# Reshaping a minibinder against a DUF4433 domain-containing protein

The binder covers a surface of a DUF4433 domain-containing protein, from the Bacteroidota/Chlorobiota group, formed by a helix, neighbouring strands and a loop near the C-terminus. The binder itself has 68 residues and two helices. All structures and binding outcomes here are computed, not measured.

Target sequence: MDLEKFIEQRPYLYHLTNVQNAESIVAEKRLYSANKIIELSGNNANDLNRRRRTDHTEILVGDKSYFLRDQRPISEKALAKCLTGGWEVADFIYHLNDRIFMWPTIDRLWRHFNRYEHENPVIFRFPTKEIIEVNPHVKFCRLNSGATRANSYLGGKAPARGEETFLPADDFNHSIREVAEVTFEGICNFNFSISTGLRPDGHFVEIPL

Starting binder: LTADEYRELREEAQAKAAEAEARRDKLRAMGNTSTNKKKEKNSLGAATFWNRVKAGIDEILEEEEEAK

Predicted starting complex, target first:
């Protein structure tokens, strides 16, 4: 995929989080993946990074608390049928937990927002060019990465889930329109102004530092 | 955004800050356990964030008034 054209056609990336995480993101000017938060906590909870979270989970890192969102929509039975590359369910859960997720359009953000609207969400809007320049480890996903249902759009087959679920731009052999999610492994840093909003269809305002 | 749209967003941010501050005050009154201290700190973080949003909007609206 032509990354320069992607940036031109998708000038913003959107991240949805809980308000409990929002102050830390602004104060530290970075986002952490679930796996990075678990690592920083010093907990030997390897099961946490490889298990589906059935409930929201709070993790303490020093005197800061991070909110990890539930993964109840993921069916482990359905996921097991989608796995490639000899992976087990725990391997793909680890792969998901290793990522910070962003959405390249308001329409794609809506699906995620509608699930969590009643949980006090905060939307951050990042300029696509600047966030990718600071974080060259960006990867792209064609479908909602949690989707496991057989689907007539895929010829009645479930989507393949494995190492190739998240690809760098050069290996993403689909149209810009087909990018469902934009992800960053581990840590996503920023050194530029960002904006916040309450709703996908609402207004975004720059956050004073 | 129009000035009215900024005022609506400001009111919503103010309401969310007040909600977080009220939660913090309630937790302070419930006792000094490690769990209550953790929840109190989270409520303070939420209030701090919403007050940042409110402050940003106030600055925009003040600049628009001075330009008149």
């Amino acid at each position: 995929m032509d990354l320069e054209k992607f940036i031109e056609q998708r000038p913003y990336l959107y991240h949805l989080t809980n308000v409990q995480n929002a102050e830390s993101i602004v104060a530290e000017k970075r986002l952490y993946s679930a796996n990075k938060i678990i690592e920083l906590s010093g907990n030997n909870a390897n099961d946490l990074n490889r298990r589906r979270r059935t409930d929201h989970t709070e993790i303490l890192v020093g005197d800061k608390s991070y909110f990890l969102r539930d993964q109840r929509p993921i069916s482990e039975k359905a996921l097991a049928k989608c796995l490639t590359g000899g992976w087990e369910v725990a391997d793909f859960i680890y792969h998901l937990n290793d990522r910070i997720f962003m959405w390249p359009t308001i329409d794609r953000l809506w699906r995620h927002f509608n699930r969590y609207e009643h949980e006090n969400p905060v939307i951050f809007r990042f300029p696509t060019k600047e966030i990718i320049e600071v974080n060259p480890h960006v990867k792209f996903c064609r479908l909602n990465s949690g989707a496991t249902r057989a689907n007539s759009y895929l010829g009645g087959k479930a989507p393949a889930r494995g190492e190739e679920t998240f690809l760098p731009a050069d290996d993403f052999n689909h149209s810009i329109r087909e990018v469902a999610e934009v992800t960053f492994e581990g840590i996503c840093n920023f050194n530029f102004s960002i904006s916040t909003g309450l709703r996908p269809d609402g207004h975004f305002v720059e956050i004073p530092l | 955004l129009t000035a009215d749209e900024y005022r609506e967003l400001r009111e919503e941010a103010q309401a969310k800050a007040a909600e977080a501050e009220a939660r913090r005050d309630k937790l302070r009154a419930m006792g000094n356990t490690s769990t209550n201290k953790k929840k109190e700190k989270n409520s303070l973080g939420a209030a701090t964030f919403w007050n940042r949003v409110k402050a940003g909007i106030d600055e925009i609206l003040e600049e628009e008034e001075e330009a008149k």

Each candidate makes one substitution in the best design so far and is compared with it. Only predicted improvements are carried forward.

## E12R

Binder E12, in the first helix, rests against target L198. If it becomes arginine, which way would binding move?

Result: Downward, most likely. No reliable pose emerges, so contacts cannot explain the loss, though the reversed charge may be responsible.

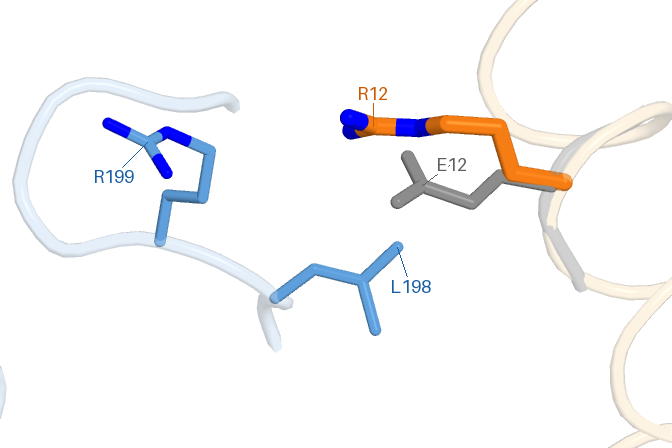
E12R overlaid on the earlier pose near target L198 and R199, with the old side chain gray, the new one orange and target residues blue. Throughout, dashed lines are the polar contacts of just the one model drawn; the text follows the consensus of the predictions, so the two can differ.

## F49Q

Binder F49, in the second helix, nestles among target A22, E23, V26, V122, F124 and T196. Would glutamine compromise the hold?

Result: Yes, the predicted hold is far weaker. The binder cannot be placed with confidence. A smaller, polar side chain probably cannot fill this largely hydrophobic pocket.

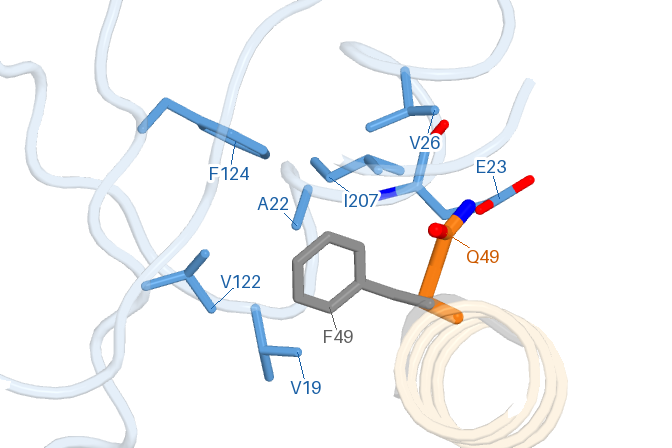
F49Q overlaid on the earlier pose, with target A22, E23, V26, V122 and F124.

## I57M

Binder I57, in the second helix, lies against target V205. Before methionine goes on an order sheet, does it hurt binding?

Result: Yes, predicted binding suffers. There is no trustworthy pose to inspect, but flexible methionine may fit less well than compact, branched isoleucine.

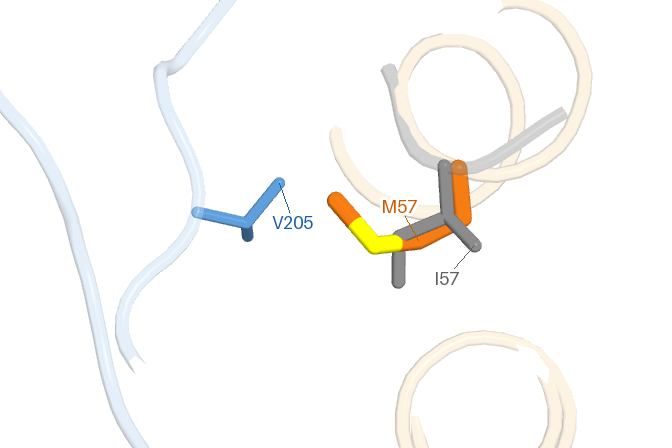
I57M overlaid on the earlier pose beside target V205.

## K38R

Binder K38, in the second helix, forms a salt bridge with target E58. What is the effect of arginine here?

Result: Favourable: predicted binding improves, and K38R is kept. Arginine retains the bridge and also reaches target L60, while binder L9 shifts from target L198 to H203. The broader side chain plausibly adds useful packing.

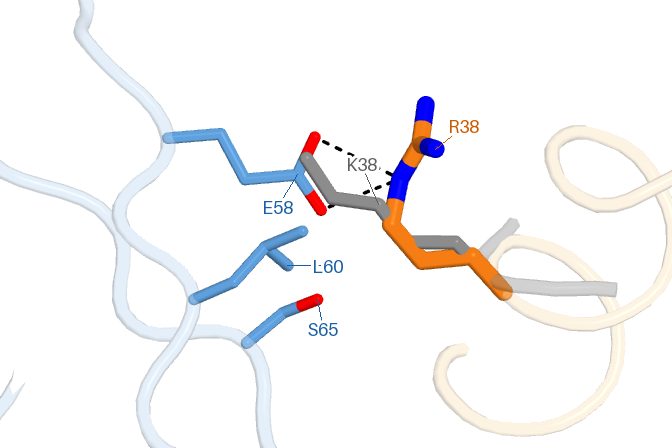
K38R with target E58, L60 and S65.

## L1V

Binder L1, at the N-terminus, touches target H203. If the best design so far acquires valine here, where does binding go?

Result: Most likely upward, so L1V is carried forward. Valine still touches H203, which gains a hydrogen bond from binder E5 and loses contact with binder L9. A shorter side chain may let its neighbours settle better.

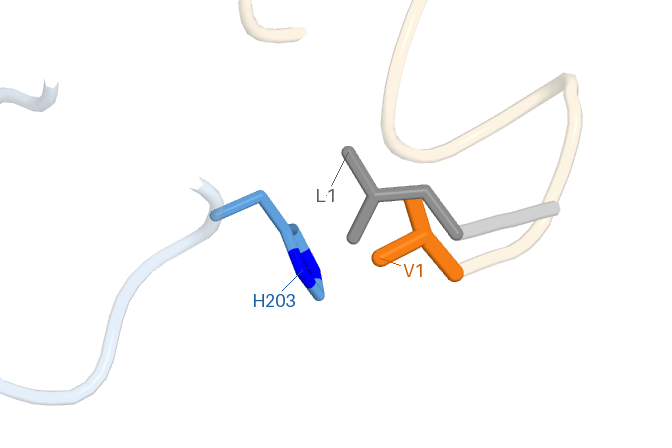
L1V beside target H203.

## V1S

Binder V1 now sits against target H203. Would a small, polar serine loosen the grip?

Result: Unlikely; the grip probably tightens, and serine replaces valine. It makes no lasting contact itself, but binder Y6, R52 and I60 now meet target H203, I207 and V205, respectively. Binder R52 loses its packing against target E23, and binder V53 leaves target T196. The gain may come from this resettling along the target loop.

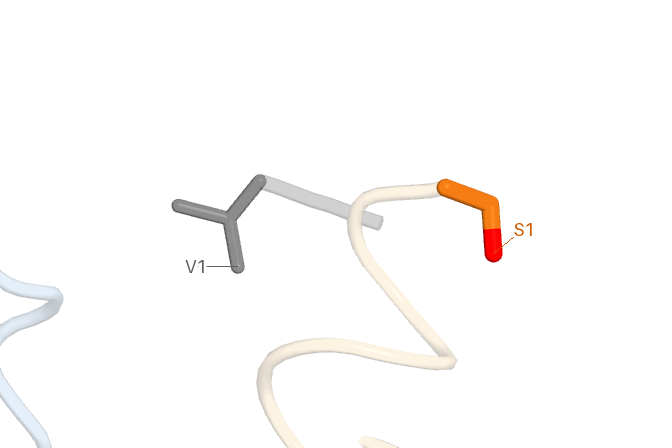
V1S, with the old binder overlaid on the new pose.

## Y6Q

Binder Y6, in the first helix, leans on target H203 and V205. Would ordering the glutamine version cost any binding?

Result: Yes, binding is expected to suffer. Glutamine only grazes H203. Binder I60 loses target V205, although binder L9 gains it and binder V53 regains target T196. The aromatic ring probably covers this loop better than an amide can.

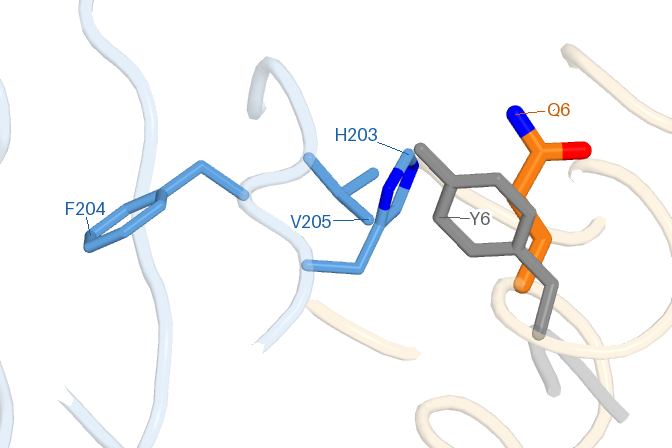
Y6Q with target H203, F204 and V205.

## K37L

Binder K37, in the second helix, has no stable contact with the target. How does leucine affect binding?

Result: Neutrally: predicted binding is about the same, and lysine stays. Leucine also fails to engage the target, which probably explains the indifference.

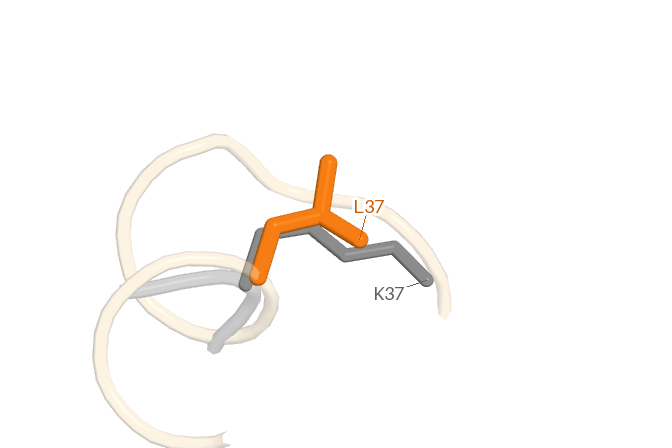
K37L, with no target residue near enough to draw.

## R38L

Binder R38 pairs with target E58 and touches target L60. With leucine instead, which direction would binding take?

Result: Probably neither; it stays flat, and arginine remains. Leucine gives up both partners and meets target S65. The salt bridge thus seems dispensable, perhaps because different packing compensates.

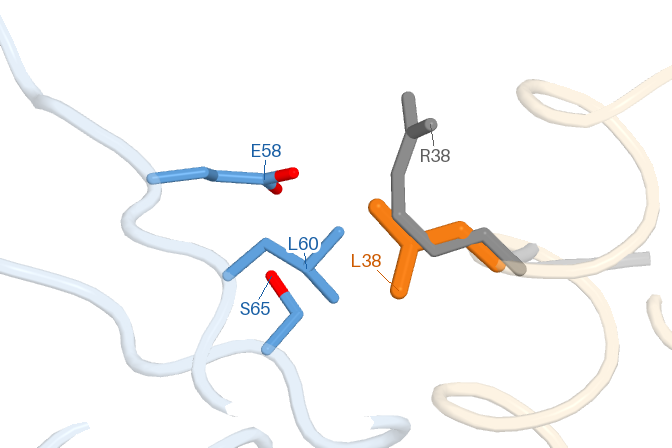
R38L with target E58, L60 and S65.

## I57L

Binder I57 still rests on target V205. Would its isomer leucine weaken the hold?

Result: Yes, it likely would. Leucine keeps V205, and binder V53 gains target T196, so the contacts do not explain the loss. Together with I57M, this suggests that isoleucine's branching next to the backbone gives the better fit.

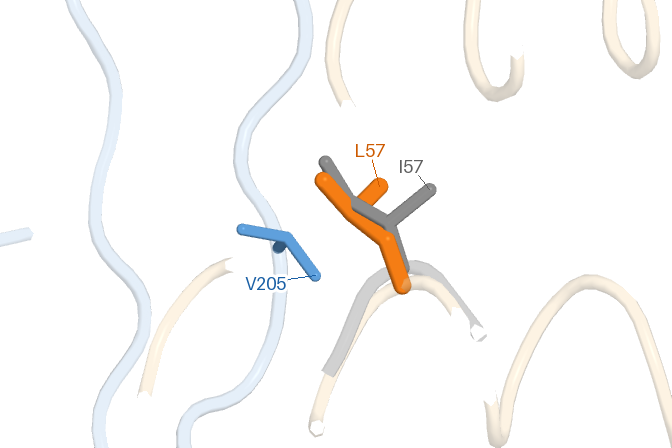
I57L beside target V205.

## R52G

Binder R52, in the second helix, forms a salt bridge with target E23 and lies along target V26 and I207. Before glycine is ordered, does it harm binding?

Result: Yes, predicted binding suffers greatly. Glycine keeps none of these contacts. Lost charge pairing and packing probably both matter, and glycine may also destabilise the helix.

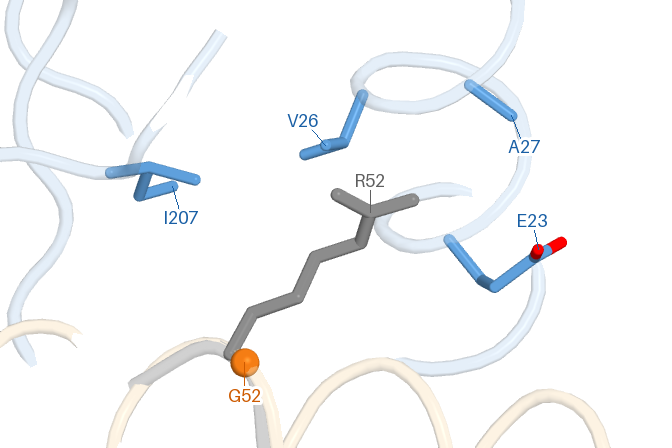
R52G with target E23, V26, A27 and I207.

## T2N

Binder T2, at the start of the first helix, only brushes target H203. What effect does asparagine have?

Result: A neutral one: modelled binding is essentially unaltered, so threonine stays. Asparagine makes the same faint contact, suggesting that neither polar side chain contributes much.

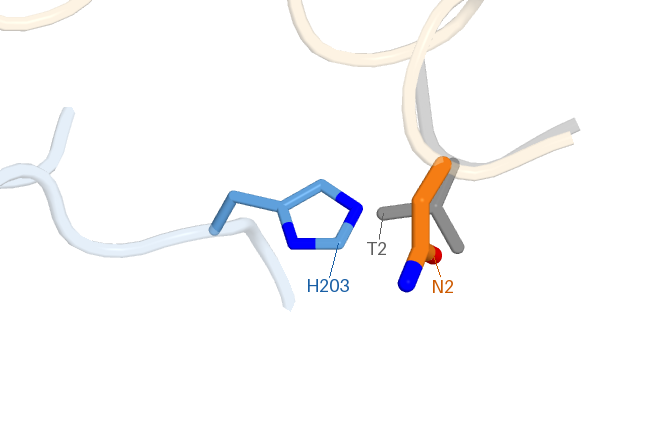
T2N beside target H203.

## G56T

Binder G56, in the second helix, skims target V205, E206 and P208. Supposing it becomes threonine, where would binding move?

Result: Probably nowhere, and glycine remains. Threonine lightly touches the same residues plus target I207. Binder L9 gains target V205 as binder I60 loses it, and binder K16 gains target L198. These shifts may roughly cancel.

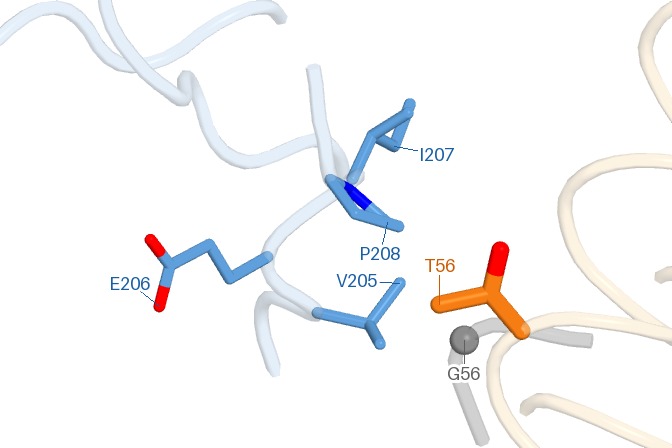
G56T with target V205, E206, I207 and P208.

## A13I

Binder A13, in the first helix, makes no consistent target contact. Would a bulkier isoleucine compromise the hold?

Result: Unlikely; the hold is predicted to tighten, and A13I is kept. Isoleucine reaches target L198, as does binder K16, while binder V53 gains target T196 and V205. The larger hydrophobic side chain probably fills space that alanine left open.

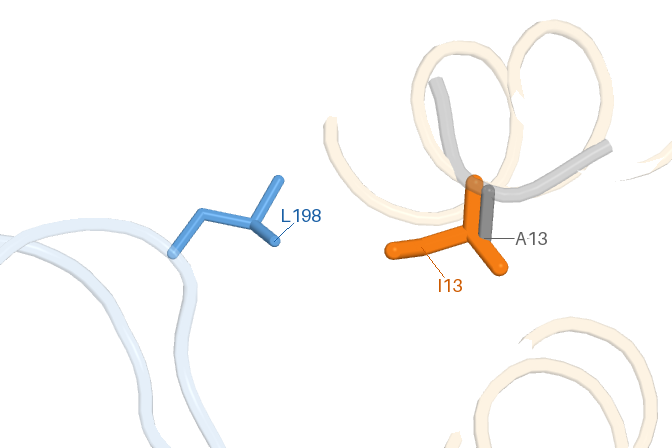
A13I beside target L198.

## W50M

Binder W50, in the second helix, spans target V19, V122 and L198. If methionine went on the order sheet, would binding be hurt?

Result: Yes, computed binding declines. Methionine only grazes V19 and L198, and binder L9 also loses L198, though binder R52 regains packing against target E23. Tryptophan's broad ring seems better able to bridge this patch.

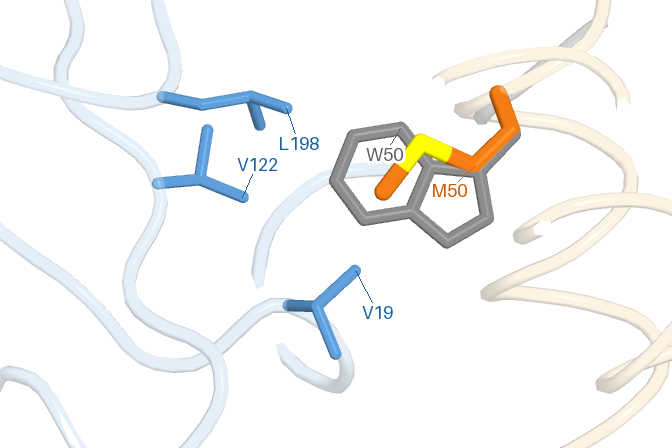
W50M with target V19, V122 and L198.

## K41R

Binder K41, in the second helix, forms a salt bridge with D63 in a target loop. How is the effect of arginine best described?

Result: Neutral: expected binding is much the same, and lysine stays. Arginine instead donates a hydrogen bond to the backbone of D63, apparently an even trade.

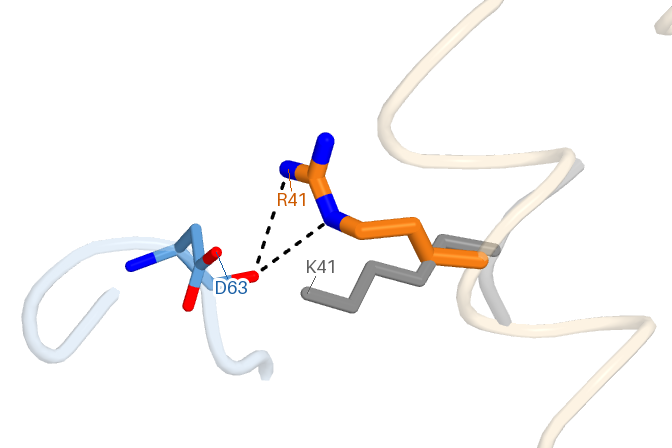
K41R beside target D63.

## L9Y

Binder L9, in the first helix, presses on target L198. If the best design so far takes tyrosine here, which way does binding shift?

Result: It most likely stays flat, so leucine remains. Tyrosine keeps L198 and adds target H203 and V205, but binder E5 loses its hydrogen bond to H203 and binder V53 loses V205. The ring may simply displace its neighbours' contributions.

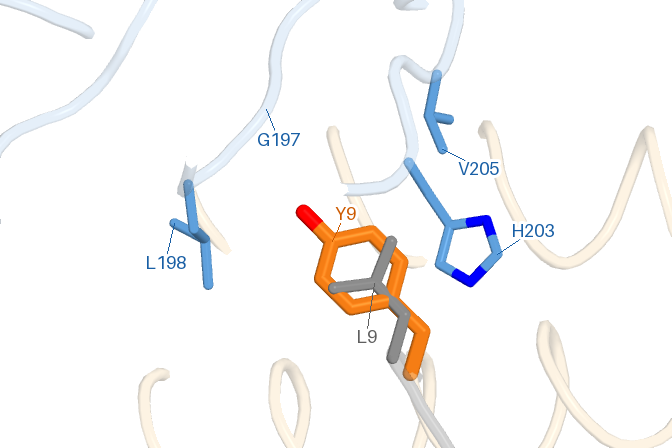
L9Y with target G197, L198, H203 and V205.

## The final design: L1S/A13I/K38R

The best design overall combines K38R, A13I and serine at position 1, reached by way of valine. It is predicted to bind far better than the start, with a confidently modelled interface.

Final binder: STADEYRELREEIQAKAAEAEARRDKLRAMGNTSTNKRKEKNSLGAATFWNRVKAGIDEILEEEEEAK

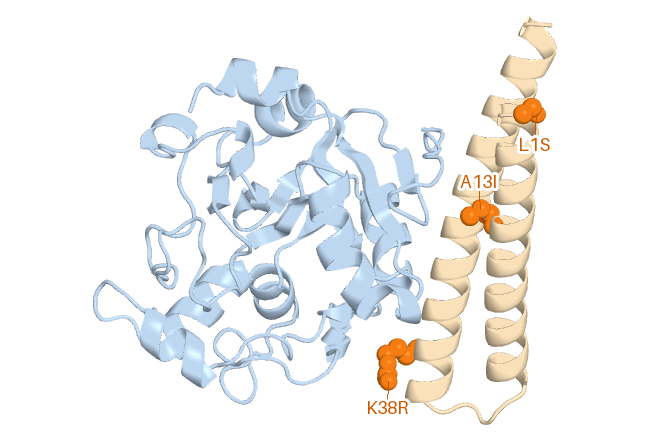
The final complex, with the target pale blue, the binder pale orange and the L1S/A13I/K38R side chains as orange spheres.

## What does this target want from a binder?

The predictions favour an aromatic centre on the binder's second helix: F49 in the pocket around target V26, V122 and F124, and W50 across target V19, V122 and L198. Beside them, binder R52 supplies a positive charge for target E23 and a long side chain for packing. The largest predicted losses come from F49Q and R52G.

Along the target's C-terminal loop, the predictions favour isoleucine at binder position 13 against L198, tyrosine at 6 against H203, isoleucine at 57 against V205, and a small serine at the N-terminus. At binder position 38, arginine does better than lysine, though leucine serves about as well as arginine. Binder positions 2, 9, 37, 41 and 56 tolerate the substitutions tried without predicted gain, even where contacts are added.

The predictions argue against shrinking the interface aromatics, stripping away the R52 side chain, changing binder E12 to arginine, or treating leucine and methionine as equivalents of binder I57.